Covering a patch of hydrophobic helix while accommodating the charged and polar groups around it was the chemical problem at this site. The target was a TfoX N-terminal domain-containing protein from Bacteroidota, possibly a single domain of it, and the binder was a nanobody, numbered sequentially along its chain. All structures and binding effects described here came from prediction, not from experiment.

Target: MTKAEEFFIQLTSEIPEVERGKMFGSLCMKTPNGKSAAMFWKDNIVVKLSKELSEEALSLEGTKLFEPMEGKPMKEWVQIPFKHKDKWKKFAIISVASVQILKKKVQGKKKK

Starting nanobody: EVQLVESGGGLVQAGGSLRLSCVASGITLKGSILAWYRQPPGNERDWVATIFNDITAYADSVKGRFTVSRDNAKNTLYLQMNSLEPEDTATYYCWDNKYNIWGQGTLVTVSS

The site comprised a helical face bearing Ile93, Ile94, Val96 and Ala97, bordered by Lys89, Lys90 and Gln100, with a neighbouring loop carrying Pro16 and Glu17. Each trial modified the template, meaning the best design so far, and was compared with it.

## Trial 1

I33L+T56S+Y58L was predicted to be neutral, and the template was kept. In CDR1, Leu33 met the same target residues as Ile33 had: Pro16, Ile93 and Val96. In CDR2, binder positions 56 and 58 had only grazed the target, which probably explained why smaller side chains were tolerated.

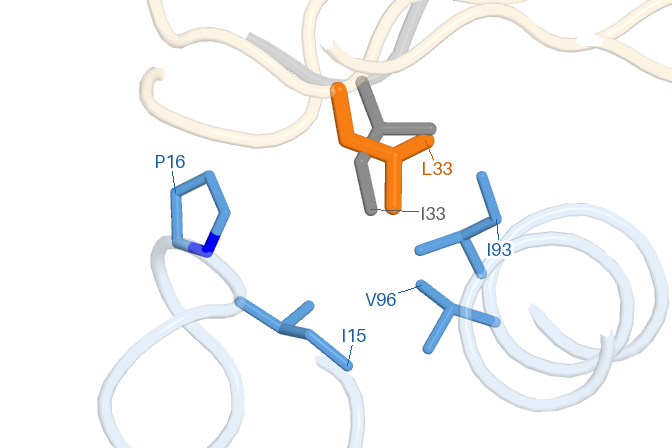
I33L is shown beside target Pro16, Ile93 and Val96, with the old side chain gray, the new one orange and target residues blue. The close-ups each come from a single predicted structure, whose polar contacts are dashed; only those that persist from model to model count as bonds in the text.

## Trial 2

I33K+F52L underperformed badly in silico, and no reliable binding mode emerged. Binder Ile33 and Phe52 had together covered target Pro16 and Ile93. Placing a charge in that nonpolar patch while removing the neighbouring ring was a plausible cause.

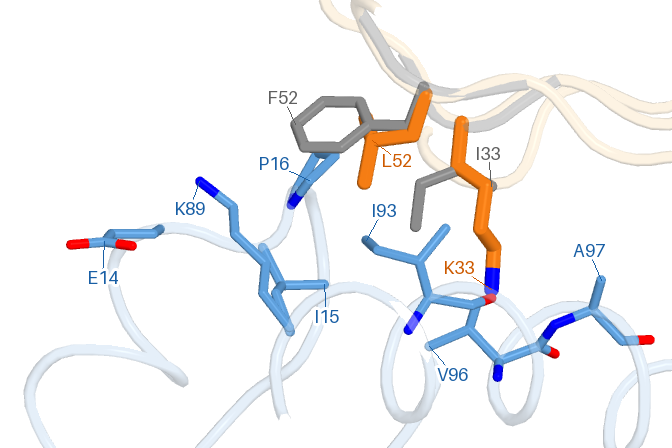
I33K+F52L is overlaid on the template's pose near target Pro16, Ile93 and Val96.

## Trial 3

I33Y+N97R+N100T was predicted to be strongly deleterious, leaving the nanobody's placement uncertain. In CDR3, Asn97 had hydrogen-bonded to the backbone of target Pro16, and Asn100 to target Gln100. Both amides were removed as a bulky ring replaced Ile33, so no single cause could be identified.

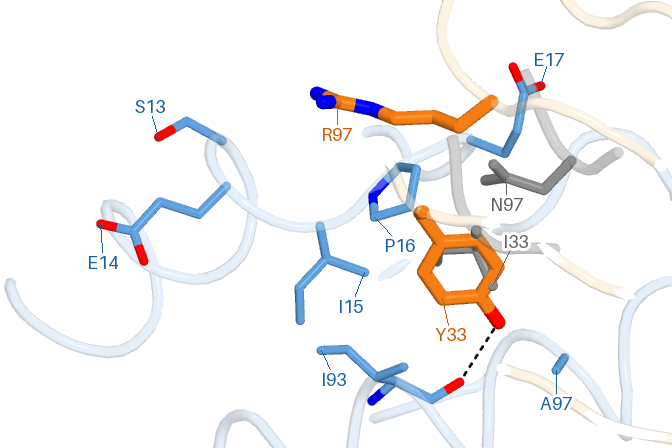
I33Y+N97R is shown with target Pro16, Glu17 and Ile93.

## Trial 4

With I33M+I55H+N97R, the design underperformed severely, and the complex could not be modelled with confidence. Binder Ile55 had rested against target Lys89 and Lys90, whose hydrocarbon stems may have suited it better than polar histidine. Binder positions 33 and 97 also changed again.

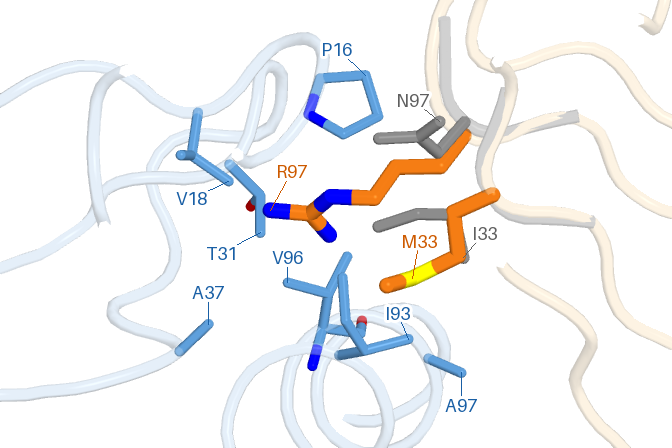
N97R+I33M is overlaid on the template's pose near target Pro16, Ile93 and Val96.

## Trial 5

F52W+W95S+K98N also proved strongly deleterious in prediction, with no dependable pose. Binder Trp95 had covered target Ala97 and Gln100, a surface that serine could hardly replace. The variant also enlarged the ring over target Pro16 and shortened the side chain beside target Glu17.

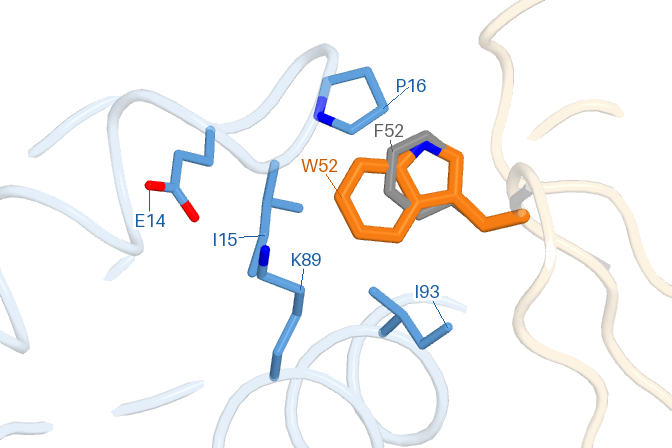
F52W is shown among target Pro16, Lys89 and Ile93.

## Trial 6

I33F+N97T underperformed by a wide margin, and its binding geometry was unresolved. Phenylalanine kept binder position 33 hydrophobic but may have been too bulky, while the shorter threonine may have missed the target backbone that Asn97 had reached.

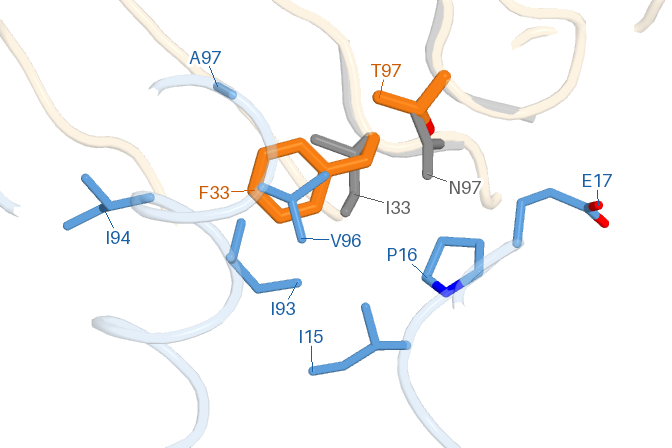
I33F+N97T is overlaid on the template's pose near target Pro16, Ile93 and Val96.

## Trial 7

G31H+F52M outperformed the template in silico and replaced it. Binder Met52 retained the contacts with target Pro16 and Ile93, while His31 only brushed the target loop. Elsewhere, binder Ser32 gained a hydrogen bond to target Glu17, and Arg45 reached target Ile101. However, binder Ile33 and Asn97 lost contacts with target Pro16, so the benefit had no clear single source.

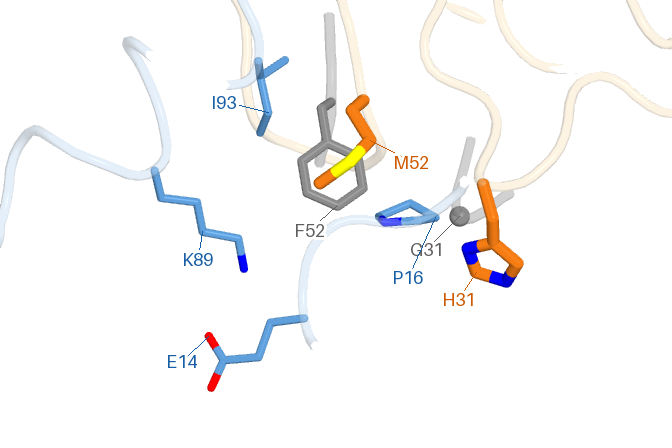
F52M+G31H is shown with target Glu14, Pro16, Lys89 and Ile93.

## Trial 8

H31F+S32D+I33L was predicted to be deleterious. Binder Asp32 lost serine's hydrogen bond to target Glu17 and brought a like charge to that region, a likely penalty. Binder Phe31 made little contact, and Leu33 added a contact with target Ile93 without rescuing the variant.

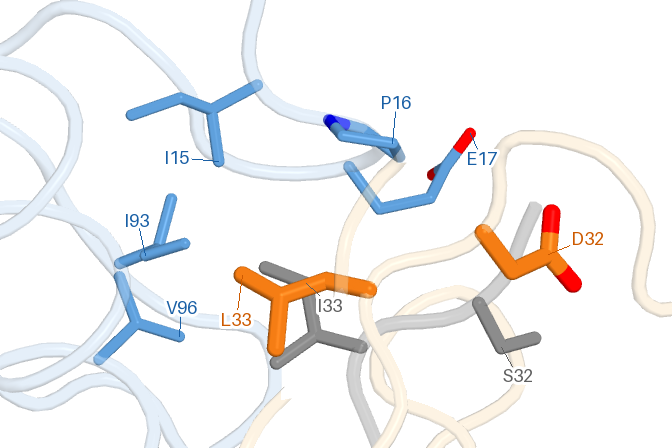
I33L+S32D is shown beside target Pro16, Glu17, Ile93 and Val96.

## Trial 9

H31G+T50I+K98R was predicted to be beneficial and became the template. Binder Thr50 had scarcely reached the helix, whereas Ile50 settled against target Ile94 and Ala97, plausibly filling a nonpolar gap. Arg98 stayed beside target Glu17, as lysine had. With Gly31 restored, binder Ile33 regained target Pro16 and Ile93, although Ser32 lost its hydrogen bond. The credit could not be divided among the substitutions.

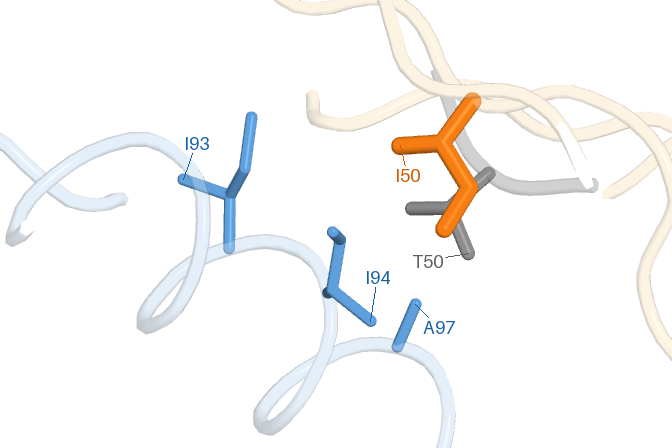
T50I is shown against target Ile93, Ile94 and Ala97.

## Trial 10

I50T+M52Y+R98K underperformed the template. Binder Tyr52 kept the contacts with target Pro16 and Ile93 and added a hydrogen bond to the Glu14 backbone, while Lys98 still met target Glu17. Thr50, however, gave up the packing against target Ile94 and Ala97, a loss that may have outweighed the new bond.

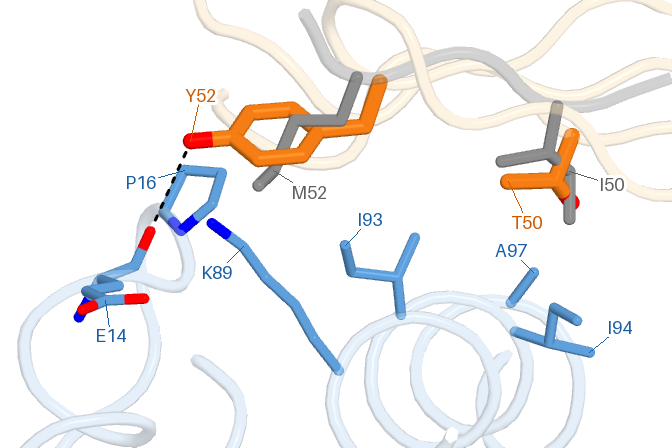
M52Y+I50T is shown with target Glu14, Pro16, Ile94 and Ala97.

## Trial 11

For G31I+I33M+I50Y, the predicted effect was strongly deleterious, and no trustworthy pose was found. Tyrosine may have overfilled the space that binder Ile50 occupied against target Ile94 and Ala97. The loss of a flexible glycine and of the branched Ile33 in CDR1 could also have contributed.

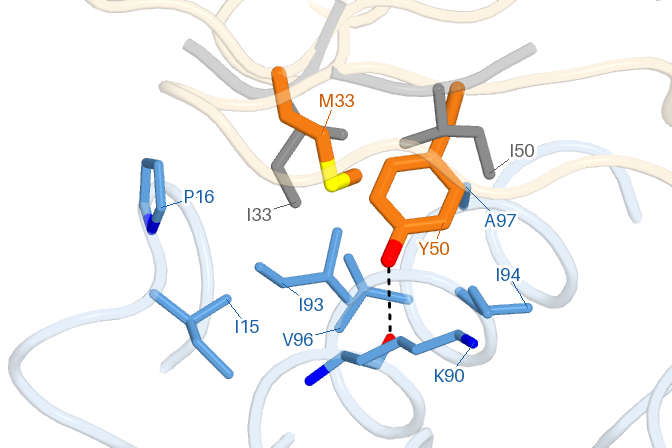
I33M+I50Y is shown among target Pro16, Ile93, Ile94 and Ala97.

## Trial 12

A57D+W95L+N100S fell far short of the template in silico, with no settled binding mode. Aspartate introduced a charge where binder Ala57 had touched hydrophobic target Ile94. Leucine offered less surface than Trp95, which had spanned target Ala97, Gln100 and Ile101. Binder Asn100 had been peripheral in this template.

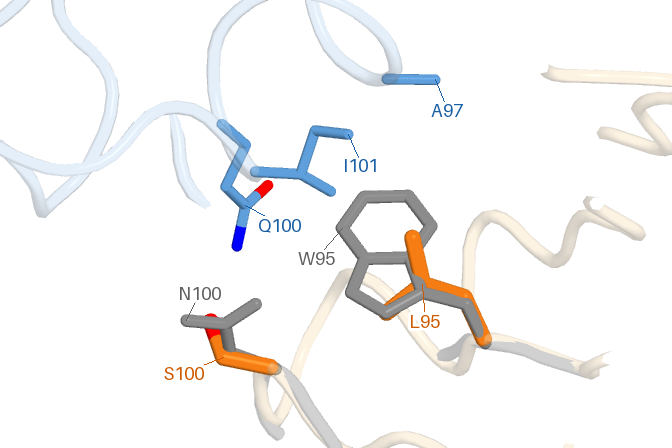
W95L+N100S is overlaid on the template's pose near target Ala97, Gln100 and Ile101.

## Trial 13

S32M+A57M was predicted to be strongly deleterious. Both methionines added contacts, Met32 with target Glu17 and Met57 with target Lys90 and Ile93. Yet binder Ile33 lost target Ile93, Ile55 lost Lys90, and the salt bridge from binder Lys63 to target Glu56 disappeared. The longer side chains seemed to displace existing interactions.

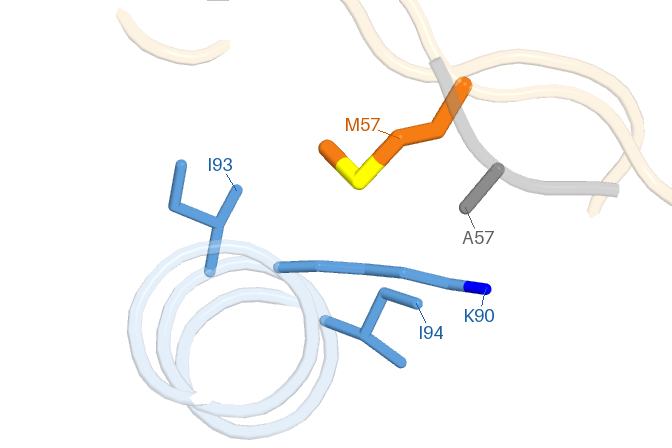
A57M is shown against target Lys90, Ile93 and Ile94.

## Trial 14

T56E+N97Q underperformed markedly in silico. Binder Gln97 preserved asparagine's hydrogen bonds to target Pro16 and Gln100 and added packing, including against Val96. Binder Glu56, like threonine, only skimmed target Lys90. The contacts did not explain the result.

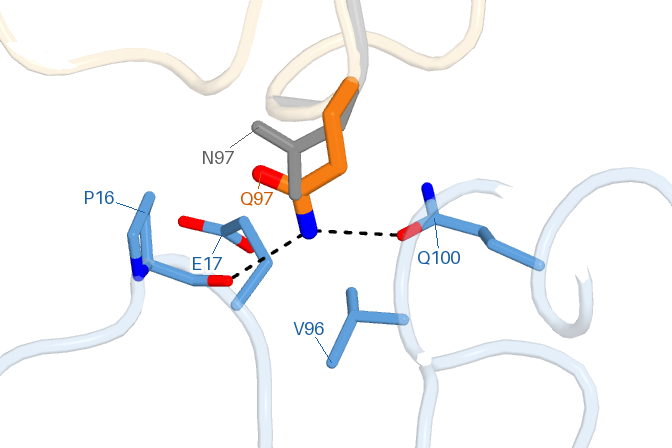
N97Q is shown with target Pro16, Glu17, Val96 and Gln100.

## Trial 15

S32H+I33V+N97K was strongly deleterious in the prediction, and the nanobody could not be placed reliably. Lysine lacked the amide with which binder Asn97 had linked target Pro16 and Gln100. Valine offered less bulk to the nonpolar patch, and histidine enlarged a position at its edge. Any of these might have mattered.

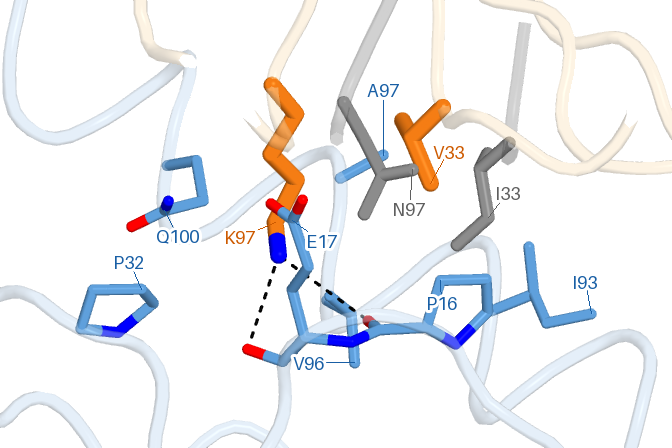
N97K+I33V is shown among target Pro16, Ile93, Val96 and Gln100.

## Trial 16

K30R+M52F+Y99K outperformed the template and was adopted. The restored binder Phe52 covered target Pro16 and Ile93, as methionine had, and also reached Lys89. Binder Arg30 and Lys99, like their predecessors, made no persistent contact. The ring offered the most visible explanation, although indirect effects of the other substitutions remained possible.

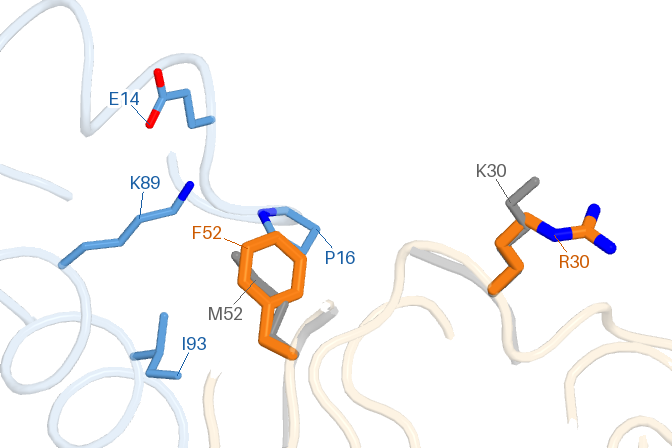
M52F+K30R is shown with target Glu14, Pro16, Lys89 and Ile93.

## What the predictions favored

The best design came from trial 16 and differed from the start by K30R+T50I+K98R+Y99K. It far outperformed the starting nanobody in silico, with a confidently modelled interface.

Final nanobody: EVQLVESGGGLVQAGGSLRLSCVASGITLRGSILAWYRQPPGNERDWVAIIFNDITAYADSVKGRFTVSRDNAKNTLYLQMNSLEPEDTATYYCWDNRKNIWGQGTLVTVSS

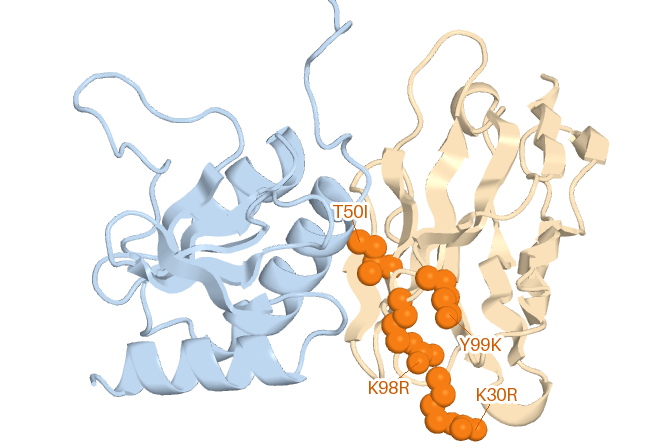
The final complex is shown with the target pale blue, the binder pale orange and side chains differing from the start as orange spheres.

The predictions favored a closely fitted hydrophobic surface over target Pro16, Ile93, Ile94, Val96 and Ala97. On the binder, that meant isoleucine at 33 (leucine was tolerated in one combination), isoleucine at 50 and 55, phenylalanine or methionine at 52, a small alanine at 57 and a broad tryptophan at 95. Framework Tyr37, Trp47 and Trp102 extended this surface toward target Leu53 and Ile101.

At the polar rim, the favored binder residues were Asn97, bridging the target's Pro16 backbone and Gln100, and a long basic side chain at 98 beside target Glu17. Binder Lys63 paired with target Glu56.

Because substitutions always came in groups, the cautions applied to combinations. The predictions disfavored those that put charge or aromatic bulk at binder position 33, enlarged 32 or 57, shrank Trp95 or replaced Asn97, even when new contacts appeared.